Designing a minibinder against an HI0074 family nucleotidyltransferase substrate binding protein

The site on this protein from Gammaproteobacteria poses a problem of mixed chemistry. Its helices display a small hydrophobic patch among arginines, acids and amides, so a binder must cover nonpolar surface while accommodating the charges around it. All structures and binding effects described here come from computation, and none has been measured in a laboratory.

The target sequence is: MNPPDISPLQNAVNRLQEGLARYEKDISDDQIRDGLIQRFEFTYELSHKMLKRYLEWTLPNPAELDEMTFQQLIRTGNEQNLLKGNWDMWRKYRDMRSRTSHTYDEQTALLVVAGIPEFLDEAQFLLQQHIPSREVWAFGSRVKGTHKPFSDLDLAIIGNQPLSLDEHAILAEAFDDAPLNFKTDILDWAITSEPFRQIVQQKYVVLQKPNAESDKQ

The starting binder, 63 residues long, is: MIPKSLRGFLERARKKVSPEKYGEFEALAKEFERRFERTDDDESAVDIAFDMLDQLLALLRRR

Here is the predicted structure of the unmutated complex.
Amino acid sequence: MNPPDISPLQNAVNRLQEGLARYEKDISDDQIRDGLIQRFEFTYELSHKMLKRYLEWTLPNPAELDEMTFQQLIRTGNEQNLLKGNWDMWRKYRDMRSRTSHTYDEQTALLVVAGIPEFLDEAQFLLQQHIPSREVWAFGSRVKGTHKPFSDLDLAIIGNQPLSLDEHAILAEAFDDAPLNFKTDILDWAITSEPFRQIVQQKYVVLQKPNAESDKQ
Amino acid sequence: MIPKSLRGFLERARKKVSPEKYGEFEALAKEFERRFERTDDDESAVDIAFDMLDQLLALLRRR
């Protein structure tokens, strides 16, 4: 099963931010406000869908999701560190969404709009939890047994997409924070030459596997 | 099929459309229904939905 695609939610969050900024320039414009509320509706639905897709990807029995109440889904998301907000906050967002599903008056519209900045923070938090689980190999002198006491630990991050700046920083910080007496060197497999890939493949140790079955690159 | 939430917006927007724009509104809605019917992936559907929202807003705001 492939990891969840964040592109739809990223697009929606960007558009919701644009709509909010436009509305804040003229809060008397009810057409802009209605458009902002519709952007909230789309983004809320995509956030809920993204949460479900993350859980389907990580749970051993994804069929359980079909039986979960909304509250159970939010609690599971909190347990998996996918959500910032608690049940009270997500109940508020659901209530905001429910109020827009039918004809609504200006008072209802203003109440929904007032909650959008807080919801945006939550949707951004959900997006930021999408860090692809990458397979990590140790290779080089420490694996071959030819290392010196302070030799670097050579790590290959497996994948067919280059590491983003954020991914590289997160991985480097995680390994630098480990209680190691030596530094780590990170090799981005996706941009590594085929001859060097063959050298690494001669002898390596898998330190980390993805959370679900993955296609090797 | 047009996503349920966009359908609700279309119903609300129809109430605000002036009579001289009804034909244009209906043509726009029909065109986007065809685009939704031709796509099966979420990214394309989201792009279509936001494009439709932008065009509907522009129609409502045009004098």

The binder meets the target with its first and third helices. Each step mutates the best design so far, called the template, and is judged against it. Mutations always refer to binder residues.

What does L57->E do to the starting design? This third-helix leucine only grazes target R22 and Q31. The mutation is expected to reduce affinity, and the template stays. No reliable binding pose emerges, so the contacts cannot explain why an acid fares poorly so near an arginine.

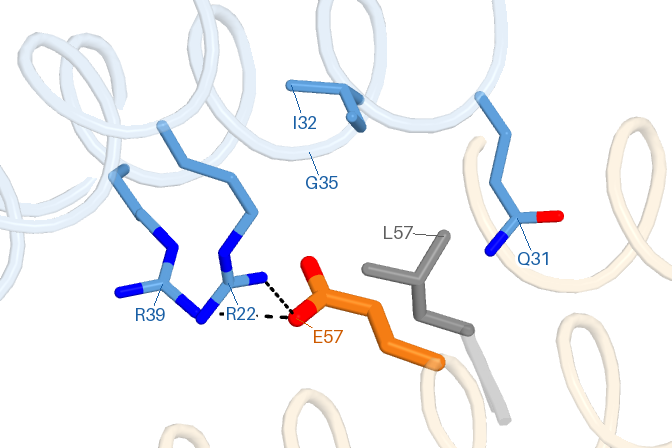
L57->E beside target R22, Q31 and R39, with the old side chain gray, the new one orange and target residues blue. These views use one predicted model apiece and draw its polar contacts as dashes; the discussion ignores those that don't recur across predictions.

What follows from E43->D + A49->G + L53->I, all in helix 3? E43 rests on target S7, near the like charge of D5, while A49 lies against target F42 and L53 against Q38 and R39. Together they are expected to enhance affinity, and this becomes the template. D43 adds a hydrogen bond to S7, G49 nearly loses touch with F42, and I53 keeps the leucine's partners. Smaller or reshaped side chains may let the helix settle differently, but no single mutation can be credited.

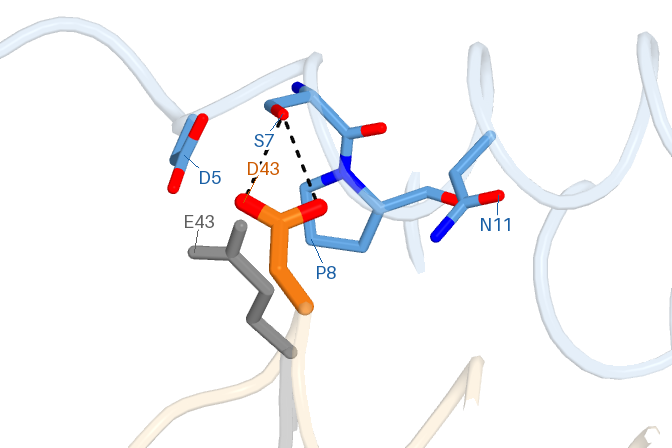
E43->D with target D5, S7, P8 and N11.

How does R12->E + D47->N fare? R12, in helix 1, forms a salt bridge with target E41 and hydrogen bonds to Q38 and the backbone of T100 and S101. D47, in helix 3, bonds to target N11 and pairs with R15. Affinity is expected to fall, so neither is kept. E12 finds no lasting partner, and N47 retains hydrogen bonds but cannot form the salt bridge. Both lost charge pairs could contribute.

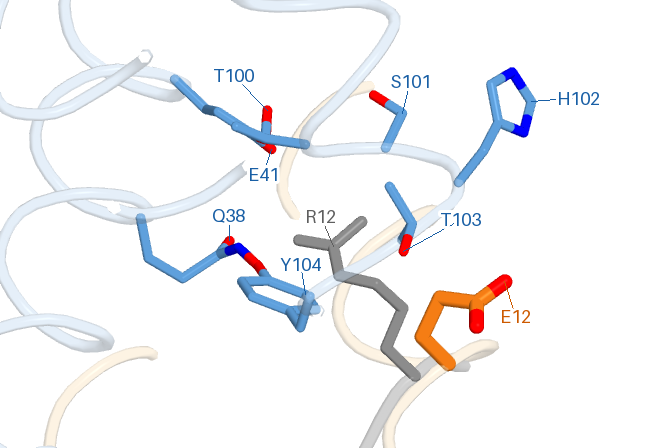
R12->E with target Q38, E41 and T100 through Y104.

What about L6->Q + F9->L + D54->N? In helix 1, L6 covers target F42 and F9 leans on Q38, while D54 in helix 3 pairs with target R39. This set is expected to reduce affinity sharply and is discarded. The variant has no dependable pose. Making a hydrophobic contact polar, removing a ring and neutralizing an acid are all plausible causes.

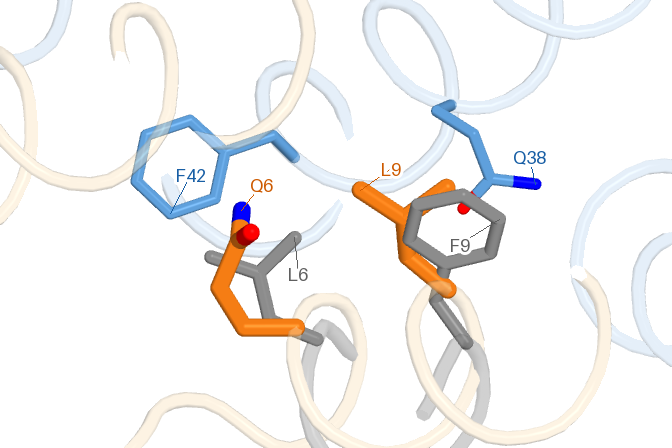
L6->Q + F9->L with target Q38 and F42.

Where does A13->S + F50->M lead? A13, in helix 1, has no steady partner, whereas F50, in helix 3, sits among target A12, R15, R39 and F42. The pair is expected to enhance affinity and gives a new template. M50 keeps those neighbors and adds a backbone hydrogen bond with R15, while S13 remains unengaged. The whole pose shifts: binder F9 reaches target D34 and G35, and binder R12 now pairs with D34. Flexible methionine may permit this seating, although serine's share is unknown.

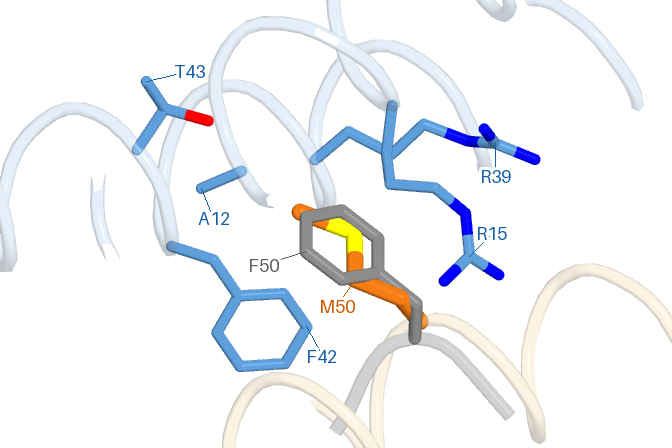
F50->M with target A12, R15, R39 and F42.

What happens with R12->Y, when the arginine is paired with target D34? A large reduction in affinity is expected, and R12 stays. No convincing complex is modelled. Tyrosine can donate a hydrogen bond but carries no positive charge, which this acidic part of the target probably prefers.

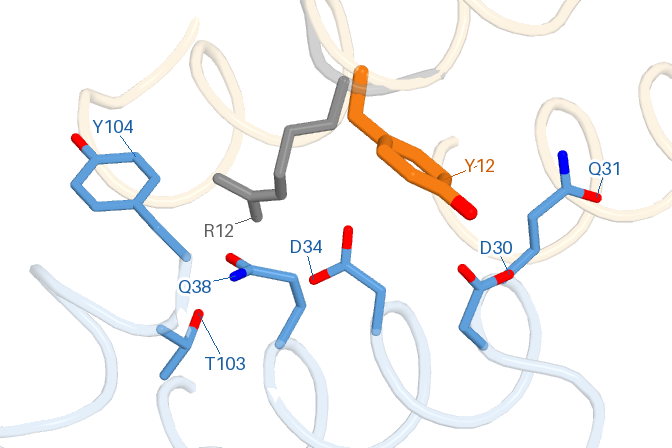
R12->Y, superimposed on the template's pose, with target D30, Q31, D34 and Q38.

How does D51->W play out in helix 3, where the aspartate forms a salt bridge with target R15? It is expected to reduce affinity greatly and is rejected. The binder's placement becomes uncertain. Tryptophan can stack on arginine in principle, but here the lost charge, the added bulk or both seem to outweigh that.

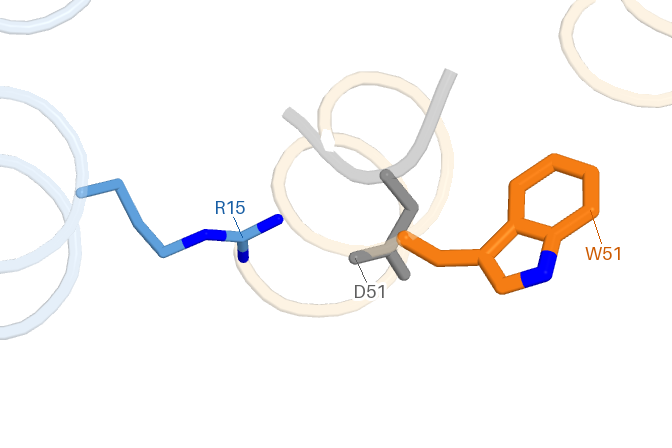
D51->W, superimposed on the template's pose, beside target R15.

What comes of R12->L + V46->I + M50->S? R12 pairs with target D34, V46 touches target F42 and L46, and M50 fills the space by target A12 and F42. Expected affinity drops steeply, leaving the template in place. With no trustworthy pose, the causes remain inferences: leucine removes a charge pair, serine probably leaves a gap, and isoleucine's effect cannot be separated from theirs.

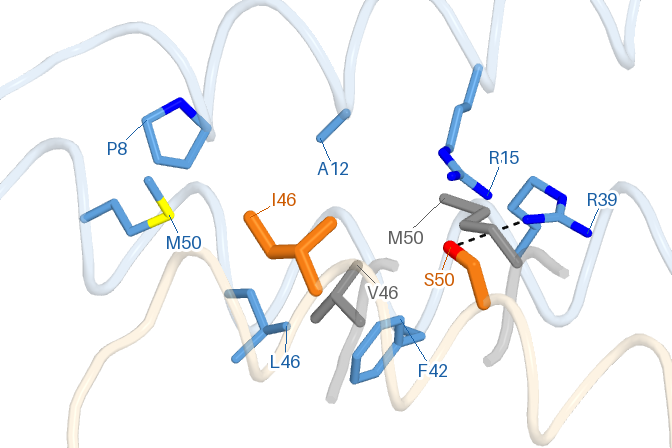
M50->S + V46->I with target A12, R15, F42 and L46.

What does M50->W do in that same space, bounded by target A12, R15, R39 and F42? It is expected to reduce affinity severely, so methionine is retained. No pose is well supported. Since phenylalanine was accommodated earlier, the likely trouble is the size of tryptophan's rigid double ring.

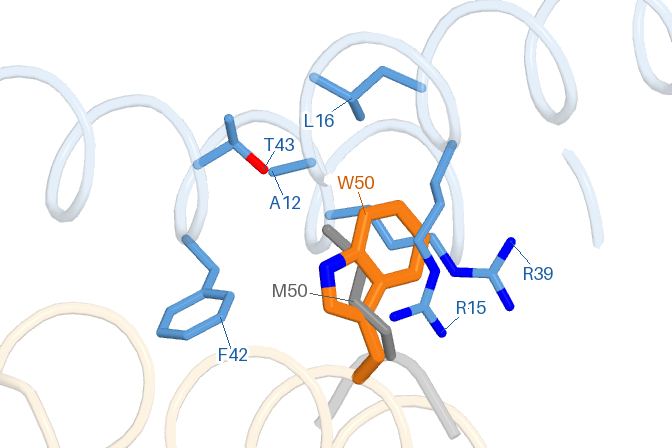
M50->W with target A12, R15, R39 and F42.

How does L57->E behave in the present template, where the leucine rests on target Q31? This time it is expected to enhance affinity, and it is carried forward. E57 forms salt bridges with target R22 and R39 and lies against I32. Binder F9, S13 and K16 also make new contacts with Q31. The intervening mutations and shifted pose probably put the arginines within reach, so a mutation's worth depends on its background.

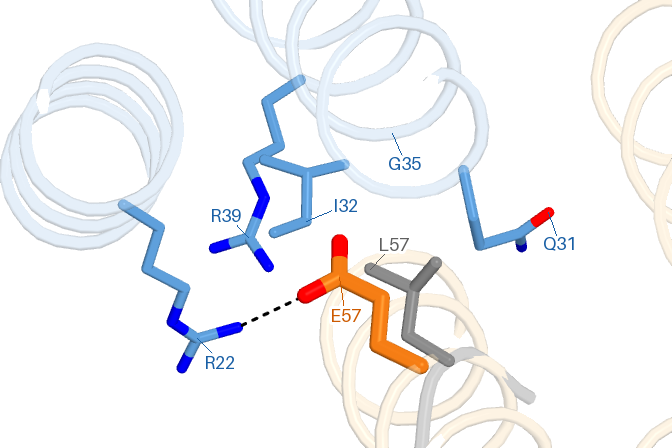
L57->E with target R22, Q31, I32 and R39.

What results from F9->I + D42->R + D54->S? F9 spans target Q31, D34 and G35. In helix 3, D42 pairs with target K49, and D54 with R15, R22 and R39. The combination is expected to reduce affinity heavily and is dropped. It yields no credible pose. Arginine facing lysine invites repulsion, serine abandons the arginine cluster and isoleucine lacks a flat face, but their separate costs are unknown.

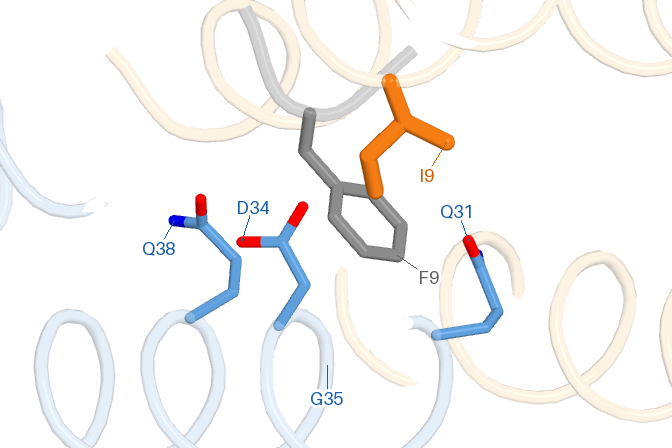
F9->I, superimposed on the template's pose, with target Q31, D34, G35 and Q38.

What is the effect of S44->A, at a third-helix position with no steady target contact? Affinity is expected to stay about the same, and the template stands. Alanine makes no contact either. The salt bridge from binder D42 to target K49 disappears, suggesting that it is not essential.

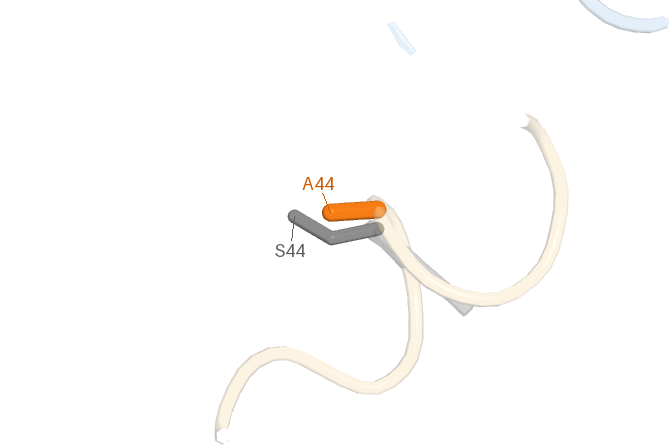
S44->A, with no target residue near enough to draw.

What changes with K16->R in helix 1, where lysine pairs with target D30 and hydrogen bonds to Q31? Little difference in affinity is expected, so lysine remains. Arginine keeps the Q31 bond and moves the salt bridge to target D34. Either base apparently suits this acidic edge.

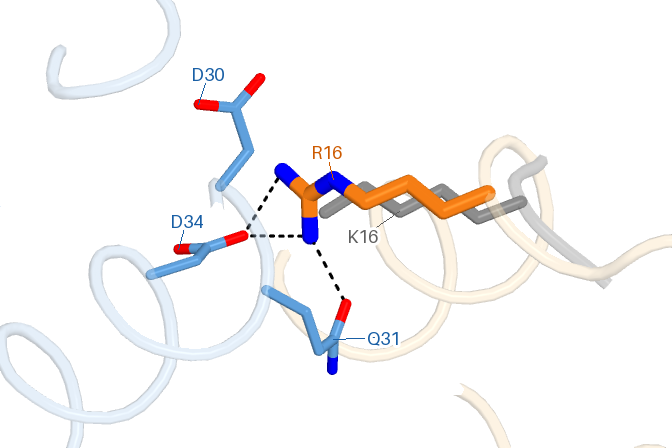
K16->R with target D30, Q31 and D34.

How does D47->E + M50->L + L60->H compare? D47 now only brushes target N11 and R15, M50 occupies its hydrophobic space, and L60, late in helix 3, touches target Q31. The set is expected to leave affinity essentially unchanged and is not adopted. E47 bonds to N11 and pairs with R15, L50 reproduces methionine's contacts, and H60 hydrogen bonds to target D29. Losses at target Q31 and K49 may offset the gains.

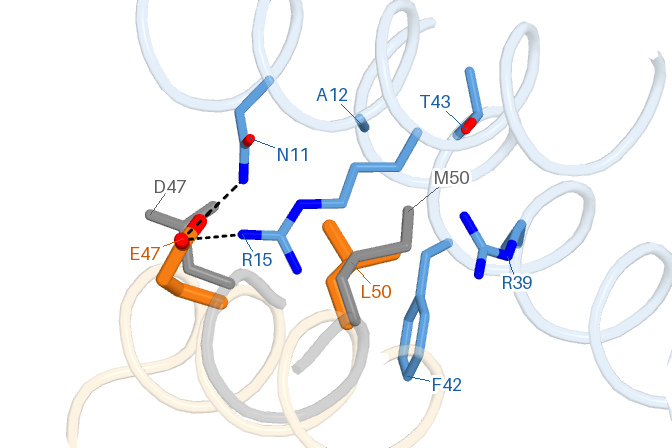
M50->L + D47->E with target N11, A12, R15 and F42.

What does D47->E do alone, given aspartate's faint contact with target N11 and R15? No real change in affinity is expected, and D47 stays. The longer acid pairs with R15, but binder D51 and D54 already serve that arginine in the template, so another partner may add little.

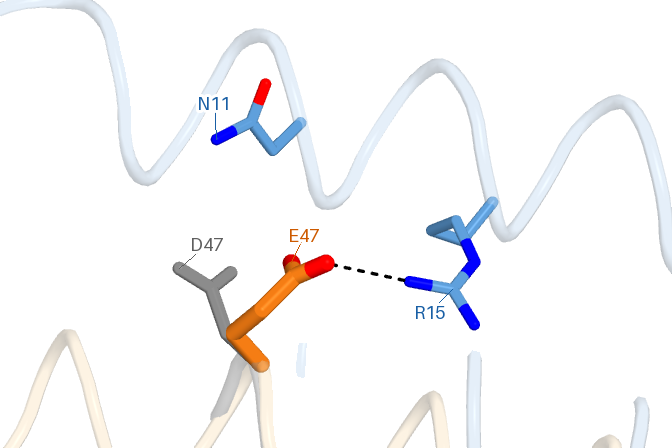
D47->E with target N11 and R15.

What about D43->N + E57->D? D43 now rests on target P8 and pairs with K49 and R53, while E57 links target R22 and R39 and touches I32. These mutations are expected to reduce affinity, so the template is kept. N43 retains only the P8 contact, and the shorter D57 reaches only R22. Lost charge and lost reach probably both matter, though neither is tested alone.

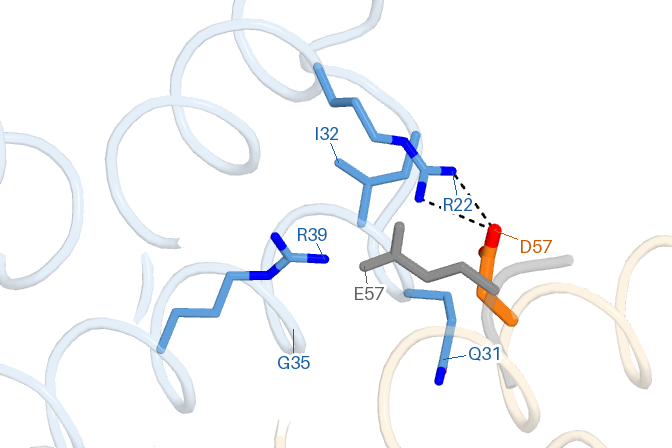
E57->D with target R22, I32 and R39.

The best design overall carries A13->S + E43->D + A49->G + F50->M + L53->I + L57->E. It has a confidently modelled interface and is expected to enhance affinity greatly over the start.

Its sequence is: MIPKSLRGFLERSRKKVSPEKYGEFEALAKEFERRFERTDDDDSAVDIGMDMIDQLEALLRRR

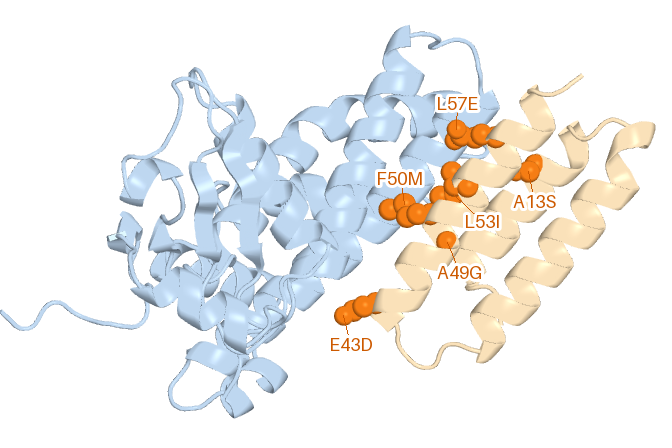
The final complex, with the target pale blue, the binder pale orange and side chains that differ from the start as orange spheres.

For this target, the predictions favor a hydrophobic center with matched charges around it. Binder L6, V46, M50 and I53 cover target F42, and position 50 suits a medium nonpolar side chain, methionine or apparently leucine. Helix 3 should offer acids: D51, D54 and the long E57 toward target R15, R22 and R39, and D43 toward target K49 and R53. Helix 1 should offer bases toward target D34 and D30, with arginine at 12 and lysine or arginine at 16. F9 is best kept, although it was only replaced alongside other mutations.

The predictions argue against tryptophan at 50 or 51, replacing R12, and combinations that strip acids from helix 3 or shrink position 50 to serine. They give little reason to add a salt bridge to an arginine that already has partners.